The target is an AsnC family transcriptional regulator from Pseudomonadota: MARSDLDRFDRRLLALVQRDAAQTADVLAGQVGLSPSAVQRRLKRLRETGVILSEIAVVDPLRVGKPNFFLAALEIERERPELIARLRQWLSAEEQIQQVYYVTGTADFVLVVVAPDVGAYDALMSRLMADNPNVRRFTTNVALGVGKRGLFVPIAD

The starting design is a 64-residue minibinder: MKYIIEVRENENGNLIVIVTDEDGNPYFYLGNLLDPDDTTWRIEFYLPDEDGKLVHHILIVEKQ

A model of the two together, with the target as the first chain:
Amino acid sequence: MARSDLDRFDRRLLALVQRDAAQTADVLAGQVGLSPSAVQRRLKRLRETGVILSEIAVVDPLRVGKPNFFLAALEIERERPELIARLRQWLSAEEQIQQVYYVTGTADFVLVVVAPDVGAYDALMSRLMADNPNVRRFTTNVALGVGKRGLFVPIAD
Amino acid sequence: MKYIIEVRENENGNLIVIVTDEDGNPYFYLGNLLDPDDTTWRIEFYLPDEDGKLVHHILIVEKQ
């Protein structure tokens, strides 16, 4: 649909701001060949229309308490849309659950969970199982190290 | 290196398996709704050995 289509300047701006959102409109303008005011209008539109979902600081976990990262694979009992929607809503409301994926394969959901220790993780997952009886089983691998945590989305020219 | 494996049933009827080291660092966690028809569970996980190499382990849990 042309009304929501991204043009080449939008695509270039998105690539640049995904790498460093703190760049000024002047710097971005020089890189994409637009005026600073045109850049500001485009970025405002991209935020308002939800193409840019949010702008956040990425914090190094090793410098703020070294929390553990838990990779959970959930298996559900029944593939009913209303139960899946309810589970998605429950998962999305939990701050400790950083990422949620509805997946193909033997698991139905894969989660990235951040918690200070196993006790906090146990408490969260106990609440998950208690509040979501459609979840039959989960298995967790604990990350022994974090190599890369990126949110960059490649954008075709 | 020594690992501690905790196996319990929680108040909600779930099998809980936790693997930690002696300092309490977690390595594996499983929660499984207990199936009334099953009394045996096969649980697989990988743990680092003394050289840091991941080694496959199988835990068989039986409920009497």

The site pairs a target strand, Arg136 to Val142, with a helix bearing Val118, Tyr121, Asp122, Met125 and Met129. The target's Asn68, Phe70, Glu77, Pro133 and Leu144 lie around them. Every complex described here is a computed model, so each binding outcome is a prediction rather than a measurement. Each round mutates the working design, the best binder so far. At first that is the starting design, which has no reliable placement on the target.

Is Asn12→Arg + Tyr27→Ile a good or bad idea for binding? Bad idea; predicted binding drops. The mutations add a positive charge to a binder loop and remove a ring from its third strand. Neither version settles into a dependable pose, so contacts cannot explain the difference.

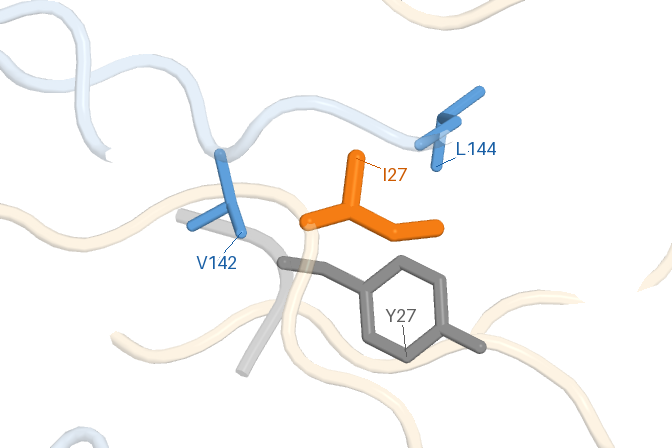
Tyr27→Ile is shown with the old side chain in gray, the new one in orange, and target Val142 and Leu144 in blue. Each close-up shows one of several predicted models, with close polar atoms joined by dashes; the description keeps to bonds found in a majority of the models.

Does Asn14→Tyr + Pro26→Ile hurt or help binding? It helps greatly in the prediction, and this becomes the working design. A well-defined pose appears. Tyr14, on the binder's second strand, rests against target Met129 and hydrogen-bonds to the backbone of Val135. Ile26, in a loop, meets the target's hydrophobic Phe70, Val118 and Val142. Both plausibly bury nonpolar surface, but this round cannot divide the credit.

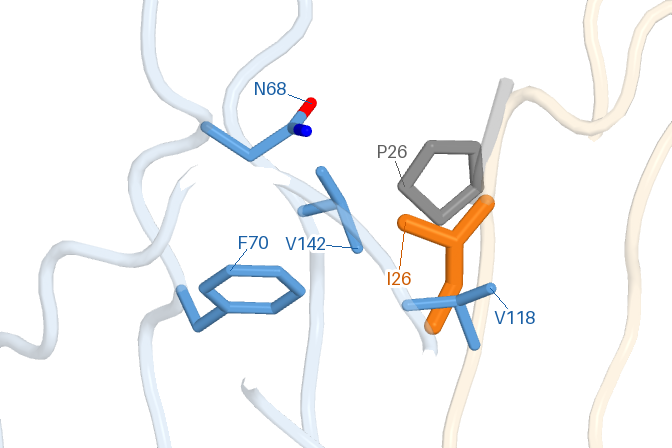
Pro26→Ile is shown beside target Asn68, Phe70, Val118 and Val142.

Does binding get worse or better with Tyr29→Leu + Arg42→Gln? Far worse, the models predict. On the third strand, Tyr29 lies against target Tyr121, Asp122, Met125 and Phe138 and hydrogen-bonds to Asp122. Leucine keeps the backbone bonds to Thr140 but loses Asp122 and Met125, probably because it is shorter and lacks a hydroxyl. On the fourth strand, Gln42 gives up only a glancing contact with target Arg137, making position 29 the likelier cause.

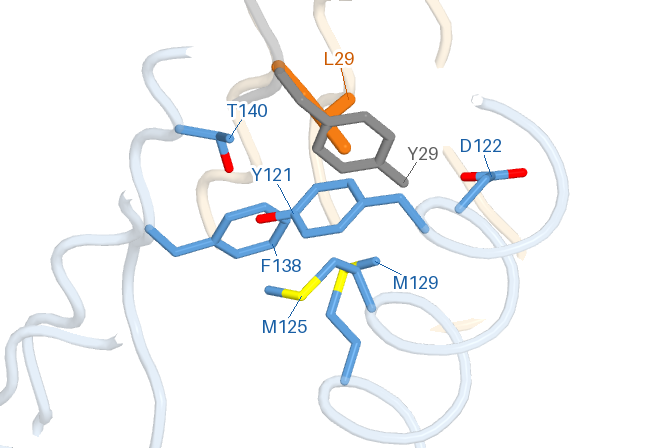
Tyr29→Leu is shown among target Tyr121, Asp122, Met125, Phe138 and Thr140.

What about Ile26→Thr + Tyr29→Arg: good idea or bad? Bad idea; computed binding falls steeply, and the binder can no longer be placed with confidence. Threonine brings a hydroxyl to the nonpolar patch around target Phe70, and arginine replaces the ring beside Tyr121 and Phe138 with a flexible, charged chain. Either could be responsible.

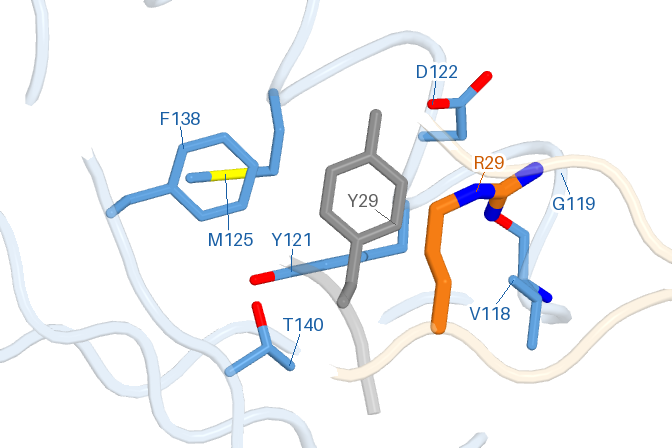
Tyr29→Arg is shown with target Tyr121, Asp122, Met125 and Phe138.

Does Leu33→Lys hurt or help? It is predicted to help, and Lys33 joins the working design. Like leucine, this third-strand lysine leans on target Arg136 and pairs with its backbone. It also forms a salt bridge with Glu77 and a hydrogen bond to the backbone of Pro133. Leucine's side chain can make neither, which likely explains the gain.

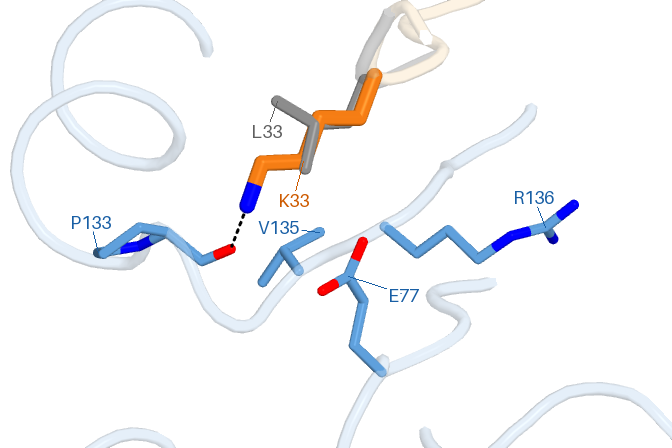
Leu33→Lys is shown with target Glu77, Pro133, Val135 and Arg136.

Is binding worse or better with Asn32→Ile? Worse, by the prediction. Both side chains lie against target Arg137 from the third strand. Elsewhere, binder Asn12 gains contact with target Met129, and binder Tyr29 with Thr140, so the contacts do not account for the decline.

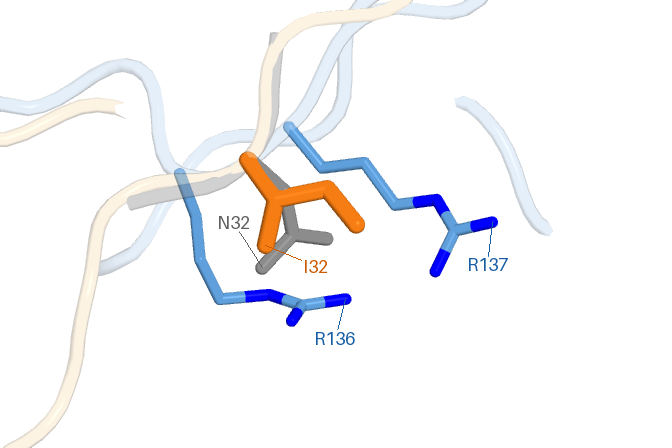
Asn32→Ile is shown next to target Arg136 and Arg137.

Is Tyr14→Phe + Asn32→His + Lys33→His + Leu54→Ile a good or bad idea? Bad idea; modelled affinity drops. Phe14 still touches target Met129 but has no hydroxyl to bond with Val135. His33 holds on to Arg136 while losing Glu77 and Pro133. His32 adds a hydrogen bond to Arg137, and position 54, on the fifth strand, only grazes Leu144 either way. The lost polar links at 14 and 33 seem to outweigh the new one.

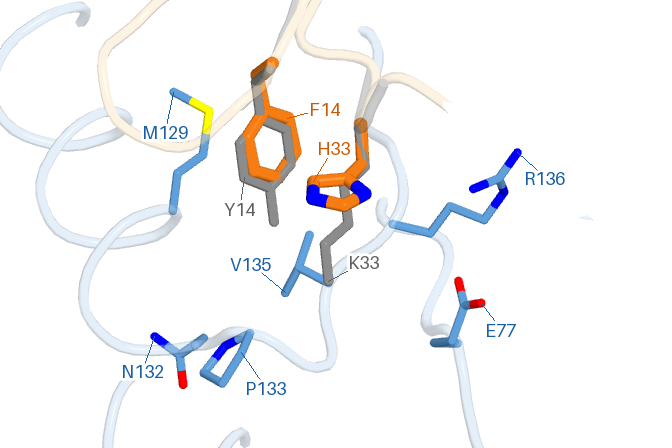
Lys33→His and Tyr14→Phe are shown with target Glu77, Met129, Pro133, Val135 and Arg136.

Would Asp38→Ile hurt or help? Neither: predicted binding is about the same, and the working design keeps Asp38. This loop position makes no lasting contact with the target as either residue, which may be why removing its charge matters so little.

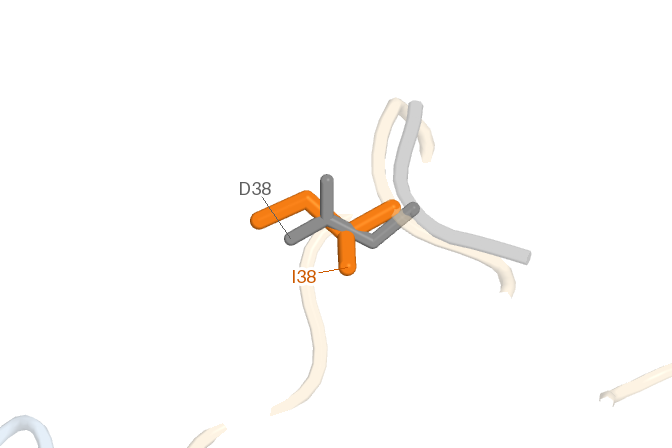
Asp38→Ile is shown with no target residue near enough to draw.

Does Tyr14→Glu + Ile26→Trp make binding worse or better? Much worse in the models, with no trustworthy pose remaining. Glutamate puts a charge where a ring covered target Met129, and tryptophan may be too bulky for isoleucine's place against Phe70, Val118 and Val142. The two effects cannot be separated here.

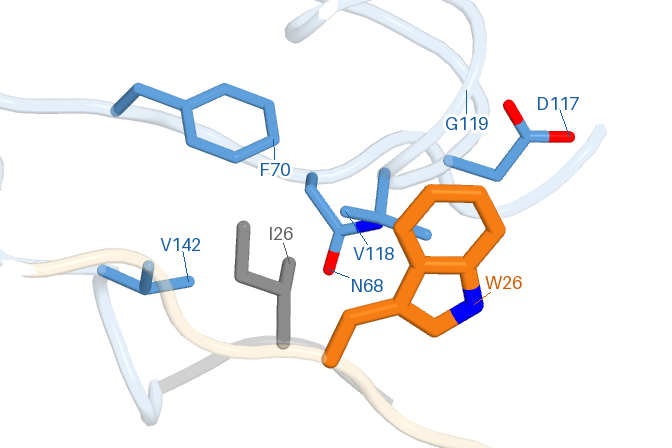
Ile26→Trp, laid onto the working design's pose, is shown with target Asn68, Phe70, Val118 and Val142.

Take Ile26→Pro + Leu30→Gln + Asn32→Ile + Arg42→Glu: good idea or bad? Good idea; predicted affinity rises, and all four mutations enter the working design. Pro26, the starting residue, covers the same patch as isoleucine and also reaches target Asn68. On the third strand, Gln30 hydrogen-bonds to Thr139, which leucine only brushes. Ile32 stays against Arg137, position 42 has no stable contact before or after, and binder Tyr29 gains packing against Thr140. Since Ile32 alone fares worse, the benefit plausibly comes from the other mutations or from the combination.

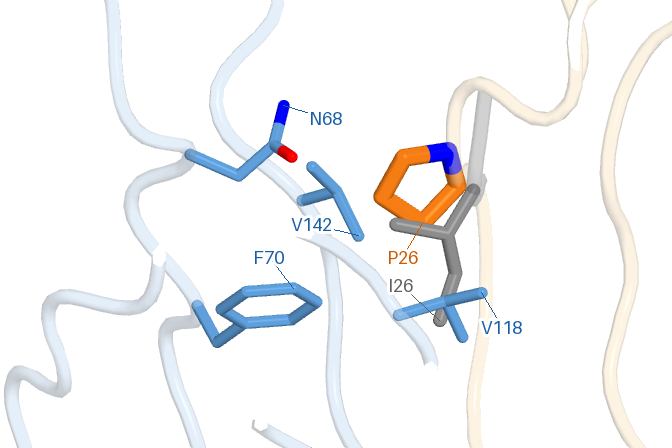
Ile26→Pro is shown beside target Asn68, Phe70, Val118 and Val142.

Does Gln30→Glu + Gly31→Ala + Asp38→Ile + Glu62→Lys hurt or help? Neither; computed binding holds roughly steady, and none is carried forward. Glu30 keeps the bond to target Thr139, packs against it and adds a salt bridge to Arg137. Ala31 retains glycine's backbone pairing with Phe138 while touching that residue and Met129. Positions 38 and 62 stay out of the interface. Binder Tyr29 loses contact with Met125, however, which may offset the gains.

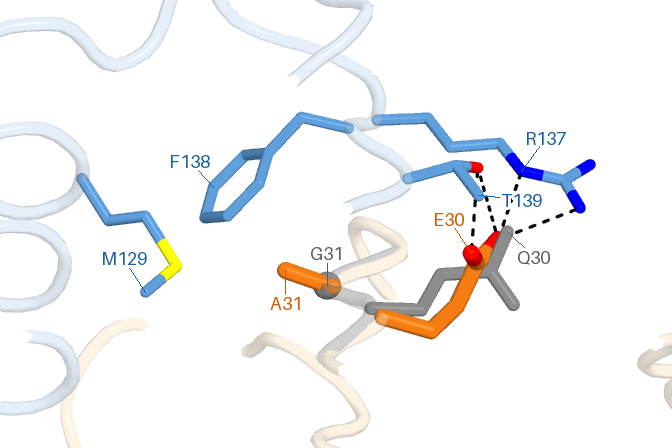
Gly31→Ala and Gln30→Glu are shown with target Met129, Arg137, Phe138 and Thr139.

Will binding be worse or better with Asp38→Val? Most likely neither, the models say, so the working design stands. Valine, like aspartate and isoleucine, finds no steady partner on the target from this loop position.

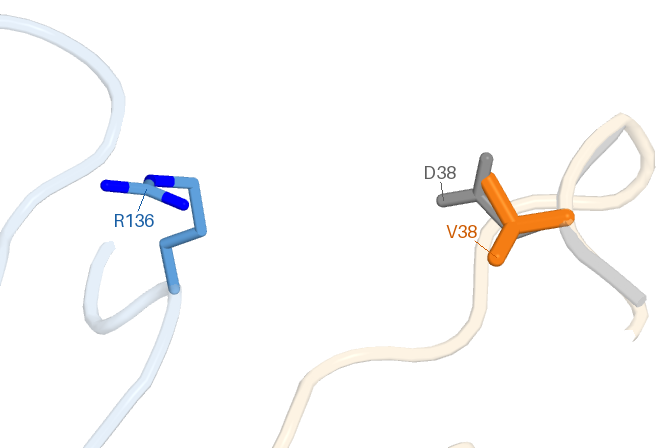
Asp38→Val is shown with target Arg136.

Is Asn12→Phe + Pro26→Ser + Tyr27→Val + Phe28→Leu a good or bad idea? Bad idea; expected binding drops sharply. Phe12 adds target Ser126 to that position's contacts with Met129 and Ala130, but Ser26 keeps only Val118 from proline's patch. Val27 trades packing against Leu144 for a backbone bond with Val142, and Leu28 merely skims the strand where Phe28 rests on Thr139. Thinner packing across binder positions 26 to 28 is the probable cost.

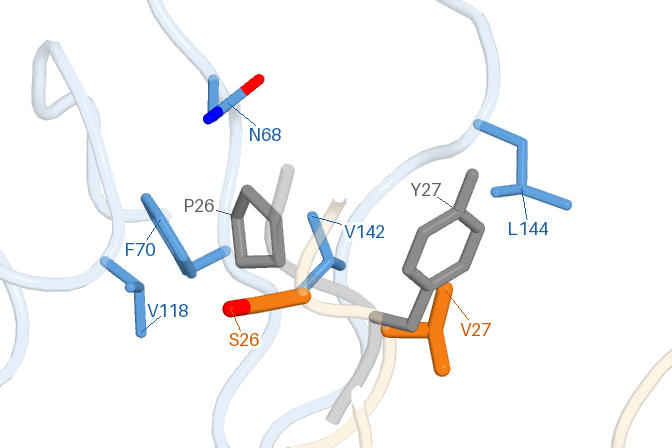
Pro26→Ser and Tyr27→Val are shown with target Asn68, Phe70, Val118, Val142 and Leu144.

Does Tyr14→Gln + Lys33→Arg hurt or help? It hurts predicted binding badly. Gln14 still meets target Met129 but loses the bond to Val135. Arg33 keeps Arg136 and bonds to the backbones of Met129, Asn132, Pro133 and Val135, yet gives up the Glu77 salt bridge. Packing on the target helix also suffers: binder Asn12 loses Ala130, Ile16 loses Met129, and Tyr29 loses Met125 while gaining Val118. The extra hydrogen bonds apparently cannot repay these losses.

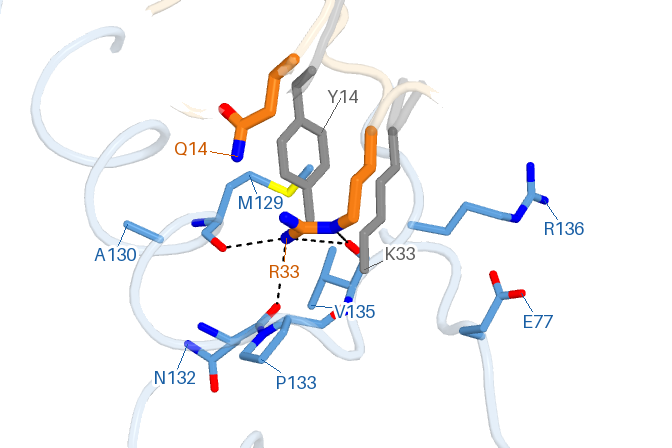
Lys33→Arg and Tyr14→Gln are shown with target Glu77, Met129, Asn132, Pro133, Val135 and Arg136.

Is binding worse or better with Arg8→His + Tyr14→Leu + Tyr29→Met + Gly31→Ile? Far worse, as modelled, and the pose becomes uncertain. In the working design, Arg8 on the first strand forms a salt bridge with target Asp122. This variant removes that arginine along with the tyrosines that bond to Asp122 and Val135. Isoleucine may also crowd the backbone pairing with Phe138. No single mutation can be blamed.

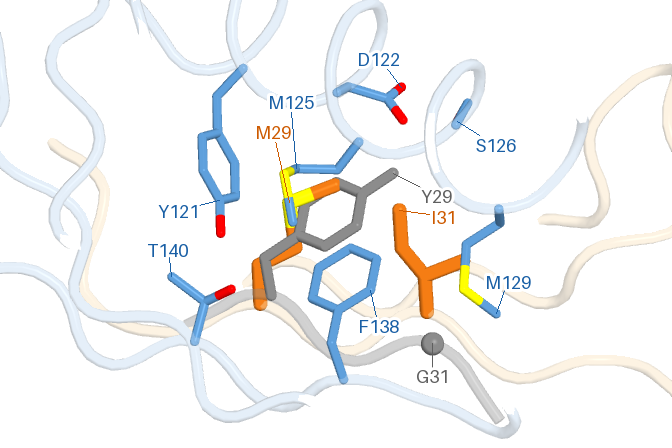
Tyr29→Met and Gly31→Ile are shown with target Tyr121, Asp122, Met125, Met129 and Phe138.

And Tyr27→Val alone: good idea or bad? Bad idea; predicted binding weakens. Tyrosine reaches target Leu144, whereas the shorter valine makes only faint contact with Asn141 and Val142. This suggests that the ring supplies useful packing at this end of the target strand.

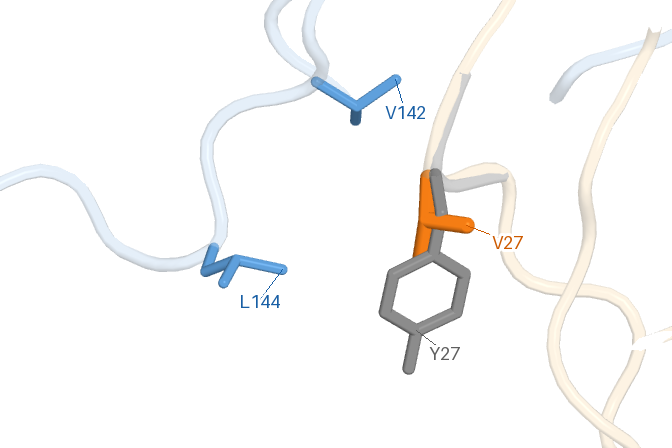
Tyr27→Val is shown beside target Val142 and Leu144.

Does Arg8→Pro + Ile16→Val + Gln30→Ala + Ile32→Lys hurt or help? It hurts, according to the prediction. Pro8 loses the salt bridge to target Asp122, and Ala30 touches Thr139 without hydrogen-bonding to it. Val16, on the second strand, still meets Met129, while Lys32 stays against Arg137, bringing like charges together. Binder Asn12 gains a bond to the backbone of Ser126 and Tyr14 gains packing on Val135, but these seem too little to replace the lost polar links.

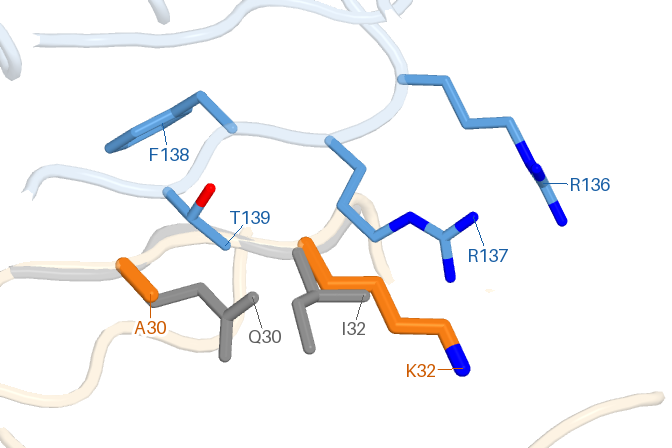
Gln30→Ala and Ile32→Lys are shown with target Arg136, Arg137, Phe138 and Thr139.

The best design of the series is the working design from the tenth round, predicted to bind far better than the start. It differs from the start by Asn14→Tyr + Leu30→Gln + Asn32→Ile + Leu33→Lys + Arg42→Glu.

Its sequence is: MKYIIEVRENENGYLIVIVTDEDGNPYFYQGIKLDPDDTTWEIEFYLPDEDGKLVHHILIVEKQ

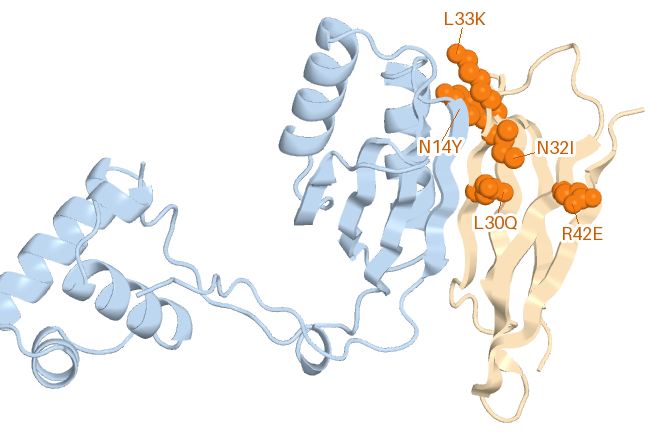
The whole complex is shown with the target in pale blue, the binder in pale orange, and side chains that differ from the start as orange spheres.

Against this target, the predictions favor a binder strand that pairs with the target's strand, with positions 29, 31 and 33 bonding through their backbones to Thr140, Phe138 and Arg136. They favor tyrosines at 14 and 29, each combining packing with a hydrogen bond: Tyr14 with target Met129 and Val135, and Tyr29 with Tyr121, Asp122, Met125 and Phe138. Lysine is preferred at 33, where it alone among the residues tried reaches target Glu77.

At the strand's other end, the models favor a compact nonpolar residue at 26, proline or isoleucine, against target Phe70, Val118 and Val142, followed by a tyrosine at 27 that reaches Leu144. With less certainty, since their mutations come in groups, they favor Arg8 for target Asp122, Ile16 for Met129, Phe28 and a hydrogen-bonding side chain at 30 for Thr139, and glycine or alanine at 31.

The predictions argue against replacing the interface tyrosines, putting a small polar or very bulky residue at 26, or giving up the salt bridges to target Glu77 and Asp122. Hydrophobic residues at binder position 38 bring no computed benefit, and added contacts do not reliably raise predicted affinity, especially when existing ones are lost.